Substitutions in a nanobody against YbaB

A glutamate flanked by other acidic residues along a helix is the landmark of this site on YbaB, a nucleoid-associated protein from Actinoplanes. Nearby lie an arginine-bearing helical stretch and several strand residues. Every structure and binding outcome described here is computed, and none has been measured.

Target sequence: MASNTEPLLDPDAALDQVRAWQGEIDRMLARTRTMSLRMRELRVTASDPRHLVEVTINSSGALLDIRFGPRLPQYDPVHVARIVMATVQTARRQALRLTREIIDETVGPDSTAAREMIISTAESLGEPA

Starting nanobody (VHH): QVQLQESGGGLVQAGGSLRLSCAASGQTSSIQEMGWFRQAPGKEREFVALITRSGRRTYYADSVQGRFTISRDNAETTVYLQMNSLKPEDTAVYYCAASRTYGTLKSSRADYWGQGTQVTVSS

Backbone model:
């Protein structure tokens, strides 16, 4: 027996169903806008264990600030450069983790927008998705 | 901007407990971390504990690990510090702090500070 049962074409019931779907879409759009705002506001600071270097990045990995501690002149410049790059990588890992938290709190992990944002952010940060 | 108001300080005997509260008001949606610092007489202000906006991550100074618990309410506007097994060396003015940037409180930097509340632990 093939099911040929379509929803009843009661005009008021059909309109109610369409309005319910529109409401769900509108709520998802609002959550997506919240996600985007929080991503644009995201700033992450990391430092090395000796507090010689501190870096601040945004969600795309752009360096917004770098600070050096008072003991920096005691260190060879080659070692300082290595510490800077390691500190940047720490900040990048933290930024991707926080991106996932933002998504989980706003749109949830199954959203197409969520998946695209994670992939784009991971690529910008040089991190695996 | 953001105002922070501490409450719950006082005098308690060693081994006792206190619970500090910090209510945030103003532009609180920008806050990424909230936490507590303390300053004993003649000492530098030191980090005590922080909680992230999501509540998923907490960090504690070694000196309070296992004795203090930081938490926040569902509205994310009030942060609590439950202090158990208090010792005389915990005596200090406790300051609430907040930052718009993730990771700065552990470096003893904050965008906003409260006025402080005195905690005194008698032996």
């Amino acid at each position: 027996m093939a099911s040929n049962t379509e929803p009843l074409l009661d005009p008021d019931a059909a309109l109610d169903q369409v309005r319910a779907w529109q409401g769900e879409i509108d709520r998802m759009l609002a959550r997506t806008r919240t996600m985007s705002l929080r991503m644009r506001e995201l700033r992450v600071t990391a430092s090395d264990p000796r507090h010689l270097v501190e870096v601040t990045i945004n969600s795309s990995g752009a360096l917004l600030d770098i600070r050096f501690g008072p003991r920096l002149p005691q260190y060879d410049p080659v070692h300082v450069a290595r510490i800077v790059m390691a500190t940047v990588q720490t900040a990048r890992r933290q930024a991707l983790r926080l991106t996932r938290e933002i998504i989980d709190e706003t749109v949830g992990p199954d959203s197409t927008a969520a998946r695209e944002m994670i992939i784009s952010t991971a690529e910008s940060l040089g991190e695996p998705a | 901007q953001v105002q922070l108001q501490e409450s719950g300080g006082g005098l308690v005997q060693a081994g006792g407990s206190l619970r500090l509260s910090c209510a945030a008001s103003g532009q609180t949606s920008s806050i990424q971390e909230m936490g507590w610092f303390r300053q004993a007489p003649g000492k530098e202000r030191e980090f005590v504990a922080l909680i992230t906006r999501s509540g998923r991550r907490t960090y504690y100074a070694d000196s309070v690990q296992g004795r203090f618990t930081i938490s926040r309410d569902n509205a994310e506007t009030t942060v609590y510090l439950q202090m158990n097994s208090l010792k005389p060396e915990d005596t200090a003015v406790y300051y609430c702090a907040a930052s718009r940037t993730y990771g700065t409180l552990k470096s003893s930097r904050a965008d906003y500070w409260g006025q402080g509340t005195q905690v005194t632990v008698s032996s």

Numbering runs sequentially along each chain and follows no antibody scheme. At the start, the binder's CDR2 faces target helix residues R38, R97, E101 and D104, while CDR3 lies along target strand residues R43 to T45 and reaches E54. Each variant is compared with the parent sequence, meaning the best design up to that point.

Variant 1. According to the prediction, R56H+T101D binds far worse than the parent sequence, which is kept. Binder R56 in CDR2 lies against target E101 and forms a salt bridge with D104, while binder T101 in CDR3 rests on target R43 and V44. The variant has no reliable modelled placement. Losing the arginine's charge or putting an acid beside a valine could each be responsible.

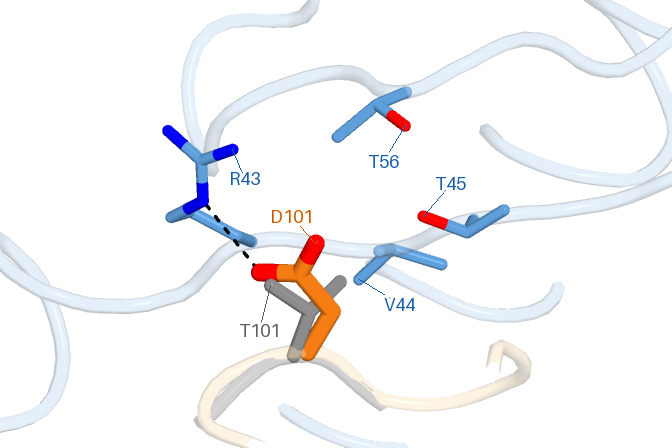
T101D beside target R43, V44, T45 and T56, with the old side chain in gray, the new one in orange and target residues in blue. The close-ups each come from a single predicted structure, whose polar contacts are dashed; the text goes by what most predictions agree on, which may be fewer bonds.

Variant 2. S107L is expected to bind more tightly than the parent sequence. The CDR3 serine hydrogen-bonds to target E54, whereas leucine packs against both S47 and E54. Covering this strand surface seems to be worth more than one exposed hydrogen bond. S107L is carried forward.

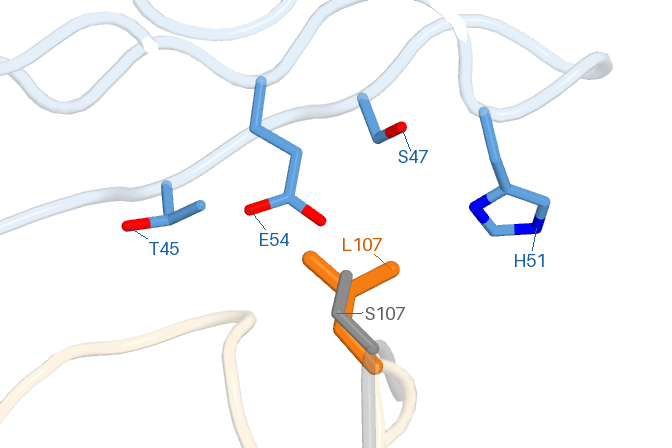
S107L with target T45, S47, H51 and E54.

Variant 3. Should the binder carry Y102R+G103S, its predicted affinity falls steeply. In CDR3, Y102 makes backbone-to-backbone hydrogen bonds with target R43 and T45 and packs against V44, Q94 and L98, while G103 only grazes T45. The pair yields no dependable complex and is dropped. A charge on this largely nonpolar patch is a plausible cause, though the serine may contribute.

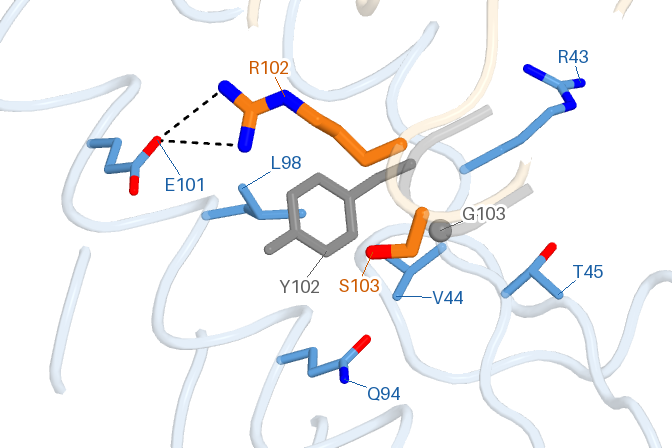
Y102R+G103S with target R43, V44, T45, Q94, L98 and E101.

Variant 4. S54R is modelled as a worse binder. The CDR2 serine hydrogen-bonds to target E101, and arginine gives this up to pack and form a salt bridge with E105. Binder R56 also gains a salt bridge to E105, and binder R57 packs against target R97. The added contacts apparently do not repay the loss of the short bond to E101, so serine stays.

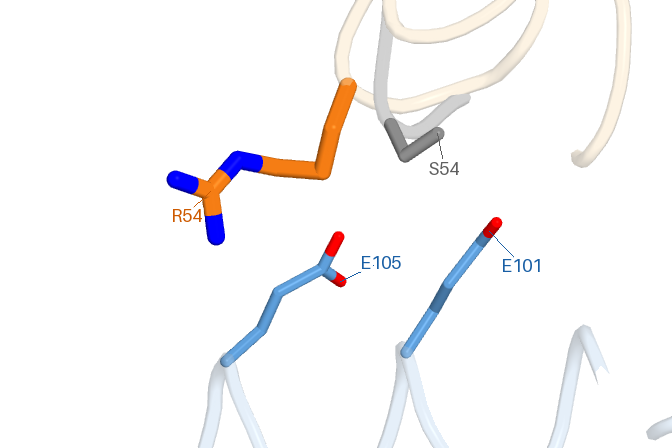
S54R with target E101 and E105.

Variant 5. By the prediction, R56M binds much worse than the parent sequence and is set aside. Methionine cannot reproduce the arginine's salt bridge to target D104. The nanobody adopts a different pose, with M56 against target H51, V53 and E54, which suggests that the arginine helps hold CDR2 on the acidic helix.

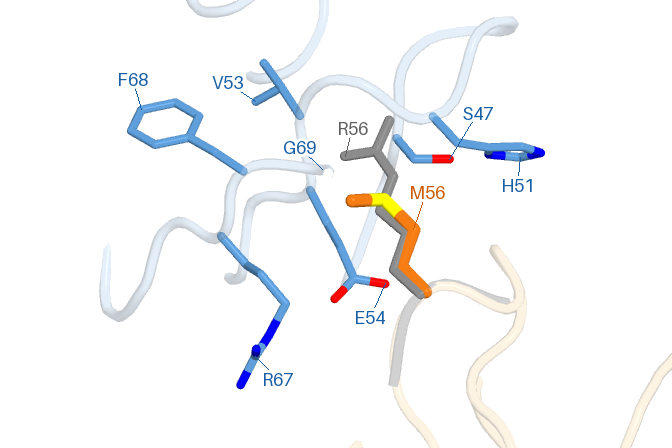
R56M with target S47, H51, V53, E54 and R67, the old binder superimposed on the new pose.

Variant 6. S54H is expected to bind less tightly, and the parent sequence stands. Histidine trades the serine's bond to target E101 for packing on R38 and I102 and a hydrogen bond to E105. Binder G55 gains a backbone bond to E105 and R57 packs on target R97, but binder R53 and R56 lose their packing on target R38 and E101, respectively. As with arginine, a larger residue seems a poor exchange for the serine's bond.

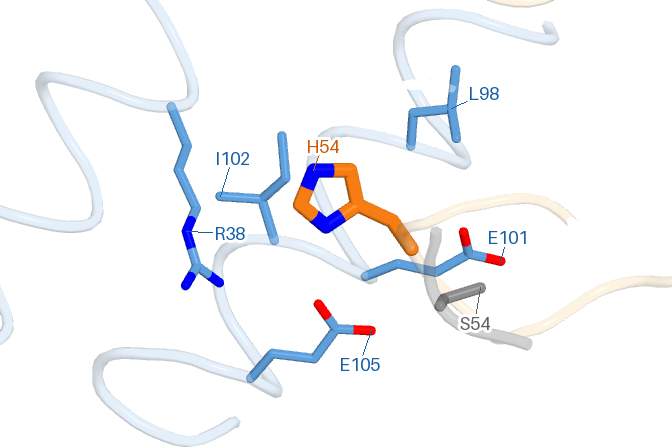
S54H with target R38, L98, E101, I102 and E105.

Variant 7. With S30R, computed affinity holds about steady. The CDR1 serine hardly reaches target E41, while arginine packs against it and forms a salt bridge. An exposed ion pair may gain little over the hydration it replaces, and the substitution is not kept.

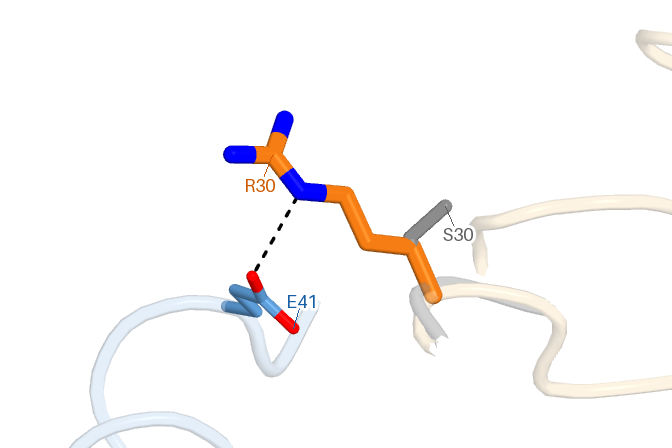
S30R with target E41.

Variant 8. R53W is predicted to be a better binder. The CDR2 arginine packs against target R38, placing two positive charges together. Tryptophan keeps that packing without the repulsion and extends it to target I102 and E105, which probably explains the gain. In CDR1, the backbones of S29 and I31 now hydrogen-bond to target R38 and S29 touches L37, although binder L107 loses contact with target S47. R53W joins the parent sequence.

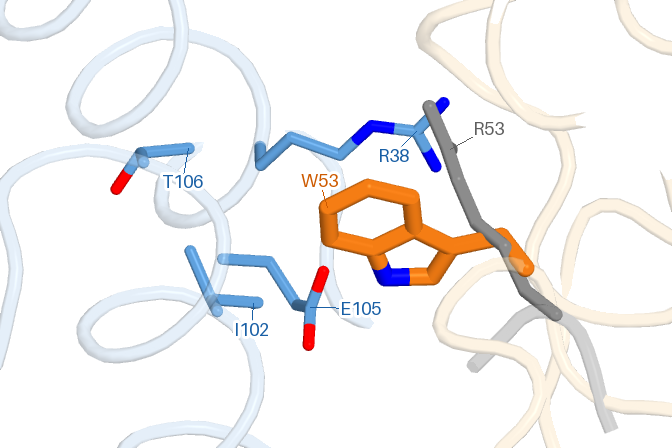
R53W with target R38, I102, E105 and T106.

Variant 9. According to the prediction, I31G+G103I binds far worse than the parent sequence. Binder I31 bonds through its backbone to target R38, and G103 sits at the edge of T45. No trustworthy pose emerges, and neither substitution is kept. Glycine may loosen CDR1, or a β-branched isoleucine may strain CDR3, but the two effects cannot be separated.

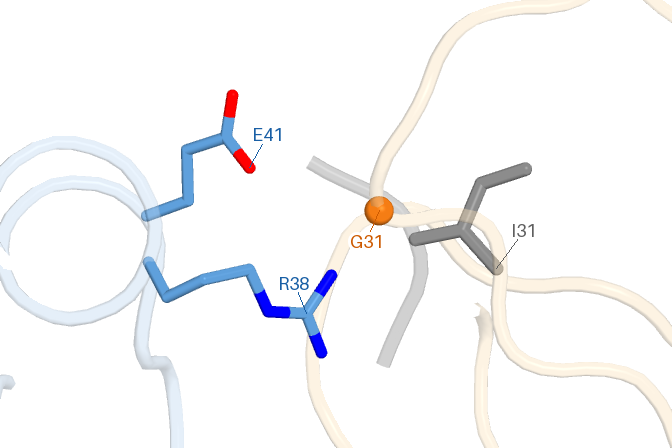
I31G with target R38 and E41.

Variant 10. R57P is expected to bind much less tightly and is discarded. The CDR2 arginine forms a salt bridge with target E101, though it also lies near the positive R97. With proline, the binder cannot be placed with confidence. Proline offers no hydrogen-bond donor and restricts the backbone, either of which could upset the loop.

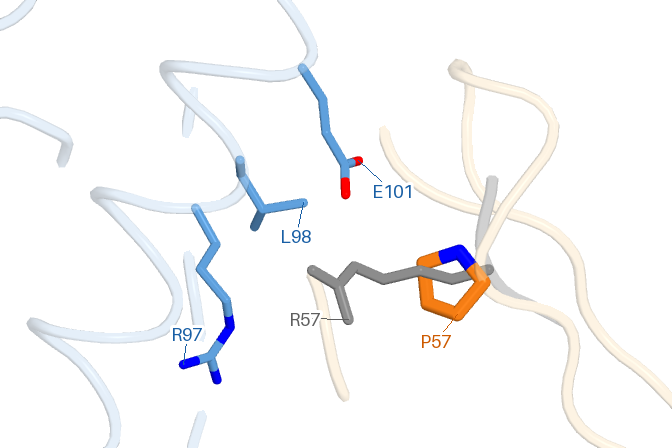
R57P with target R97, L98 and E101, superimposed on the earlier design's pose.

Variant 11. Should the binder carry R56T+L107N, its modelled affinity falls, so the parent sequence remains. Binder R56 now forms salt bridges with target D104 and E105 and packs on E101 and D104, while threonine offers only a hydrogen bond to E101. Asparagine scarcely meets target E54, against which leucine packs. Both positions lose contact, and either may account for the decline.

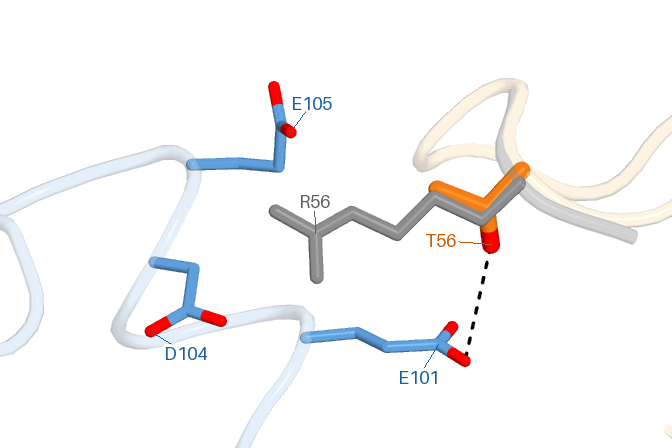
R56T with target E101, D104 and E105.

Variant 12. R57T+G103W comes out as a better binder in the prediction. Threonine replaces the salt bridge to target E101 with hydrogen bonds to both R97 and E101, removing the like-charge pairing with R97. Where glycine only brushes target T45, tryptophan packs on T45, Q94 and L98 and hydrogen-bonds to Q94. Binder T52 gains a bond to target E101, and W53 shifts from target I102 toward T34 and T106, while CDR1 loses packing on target L37 and L42. Both substitutions look chemically favorable, but neither is tested alone, and they are carried forward together.

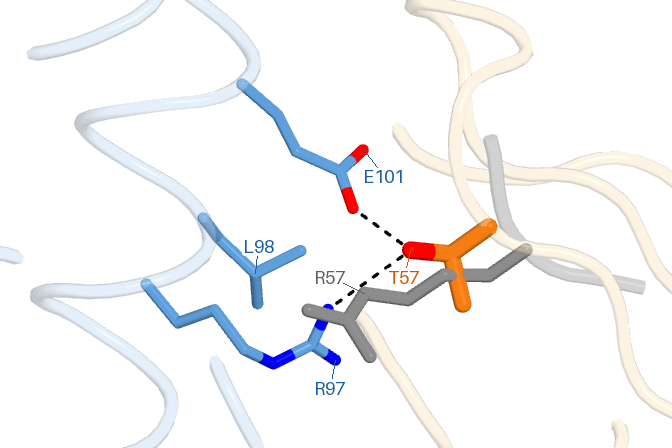
R57T with target R97, L98 and E101.

Variant 13. By the prediction, R100E binds about as well as the parent sequence and is not adopted. The CDR3 arginine lies near the like charge of target R43. Glutamate removes that pairing but makes only marginal contact with target E41 and R43, so charge at this position seems to matter little.

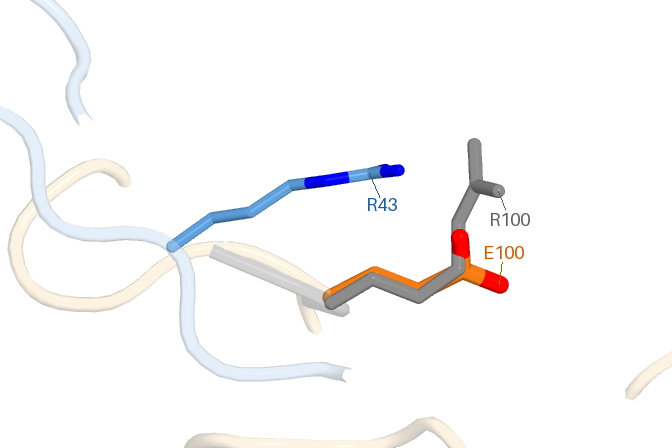
R100E with target R43.

Variant 14. Y102R alone is expected to bind far less tightly, and tyrosine stays. Its ring packs on target L42, V44 and L98 while its backbone pairs with R43 and T45. Arginine leaves no credible pose, probably because a flexible, charged side chain suits this hydrophobic patch poorly. This substitution would be enough to explain variant 3.

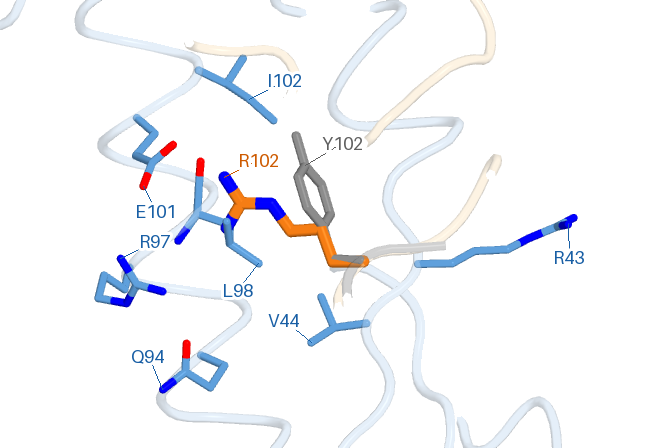
Y102R with target R43, V44, Q94, R97, L98, E101 and I102, superimposed on the earlier design's pose.

Variant 15. With Y102M, predicted affinity drops sharply, and the parent sequence is retained. Methionine is nonpolar and has the same backbone groups to offer target R43 and T45, yet the modelled complex is again unreliable. Hydrophobicity alone appears insufficient, and the patch around target L42, V44 and L98 may need the tyrosine's broad, rigid ring.

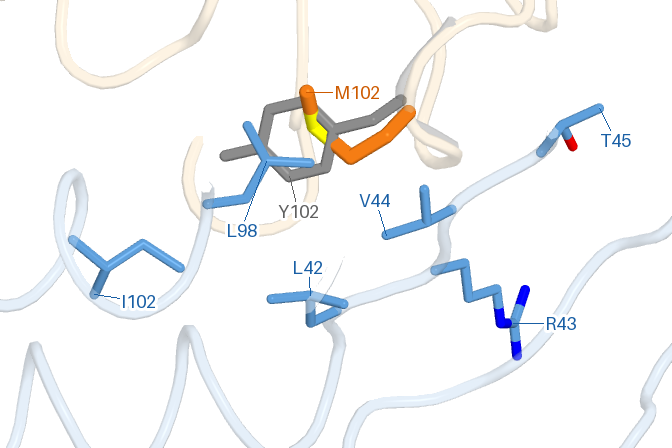
Y102M with target L42, R43, V44, T45, L98 and I102, superimposed on the earlier design's pose.

Variant 16. R56E is modelled as a far worse binder and is not kept. The arginine packs on target E101 and D104, hydrogen-bonds to the D104 backbone and forms a salt bridge with E105. Glutamate would face all three acids with a negative charge, a likely reason that no convincing pose is found.

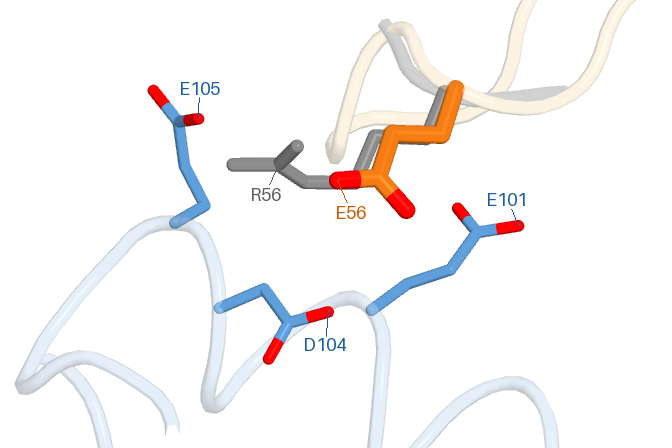
R56E with target E101, D104 and E105, superimposed on the earlier design's pose.

Variant 17. According to the prediction, L107G binds worse than the parent sequence, so leucine stays. Leucine packs on target E54, while glycine makes no lasting contact. Binder Y102 and W103 also lose their packing on target L42 and Q94, respectively, which suggests that leucine helps seat the rest of CDR3.

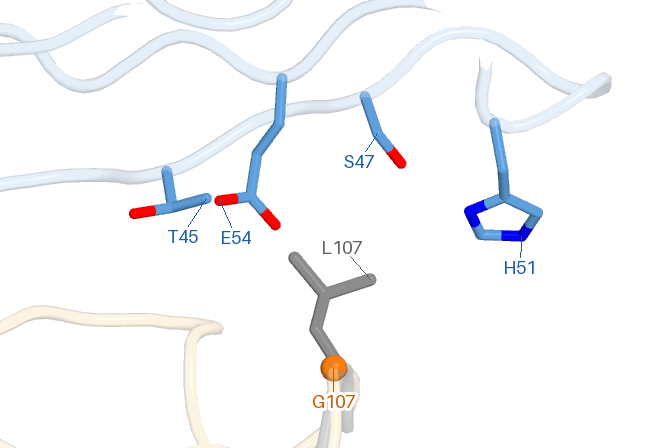
L107G with target T45, S47, H51 and E54.

Variant 18. T101Y is expected to bind much less tightly and is dropped. The binder's threonine packs on target R43 and V44, whereas tyrosine keeps R43 but exchanges V44 for T56. Binder R109 loses its packing on target R67, and W53 moves from target T106 to I102. The ring may be too bulky beside the paired backbones, though these modest shifts do not fully explain so large a loss.

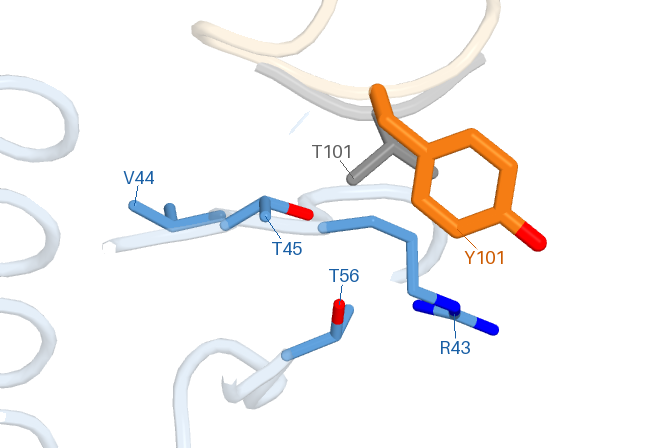
T101Y with target R43, V44, T45 and T56.

The best design overall is variant 12, which carries R53W+R57T+G103W+S107L. It is predicted to bind far better than the starting nanobody, with a confidently modelled interface.

Final sequence: QVQLQESGGGLVQAGGSLRLSCAASGQTSSIQEMGWFRQAPGKEREFVALITWSGRTTYYADSVQGRFTISRDNAETTVYLQMNSLKPEDTAVYYCAASRTYWTLKLSRADYWGQGTQVTVSS

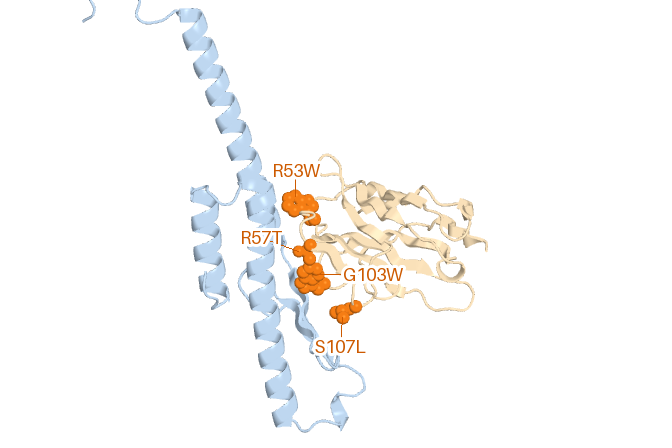
The whole final complex, with the target in pale blue, the binder in pale orange and side chains that differ from the start as orange spheres.

The predictions favor a binder whose CDR3 pairs its backbone with target R43 and T45 and places tyrosine at 102 against target L42, V44 and L98. Around that tyrosine they favor a compact threonine at 101 and leucine at 107 over target E54. Tryptophan at 103, covering target Q94 and L98, is supported only jointly with threonine at 57, which bonds to target R97 and E101. Elsewhere in CDR2, the models prefer arginine at 56 for target D104 and E105, a small serine at 54 for target E101, and tryptophan in place of a positive charge at 53, next to target R38.

The predictions argue against replacing binder Y102 or R56, enlarging S54 or T101, putting proline at 57, or removing the side chain at 107. The charge changes tried at binder positions 30 and 100 make little computed difference.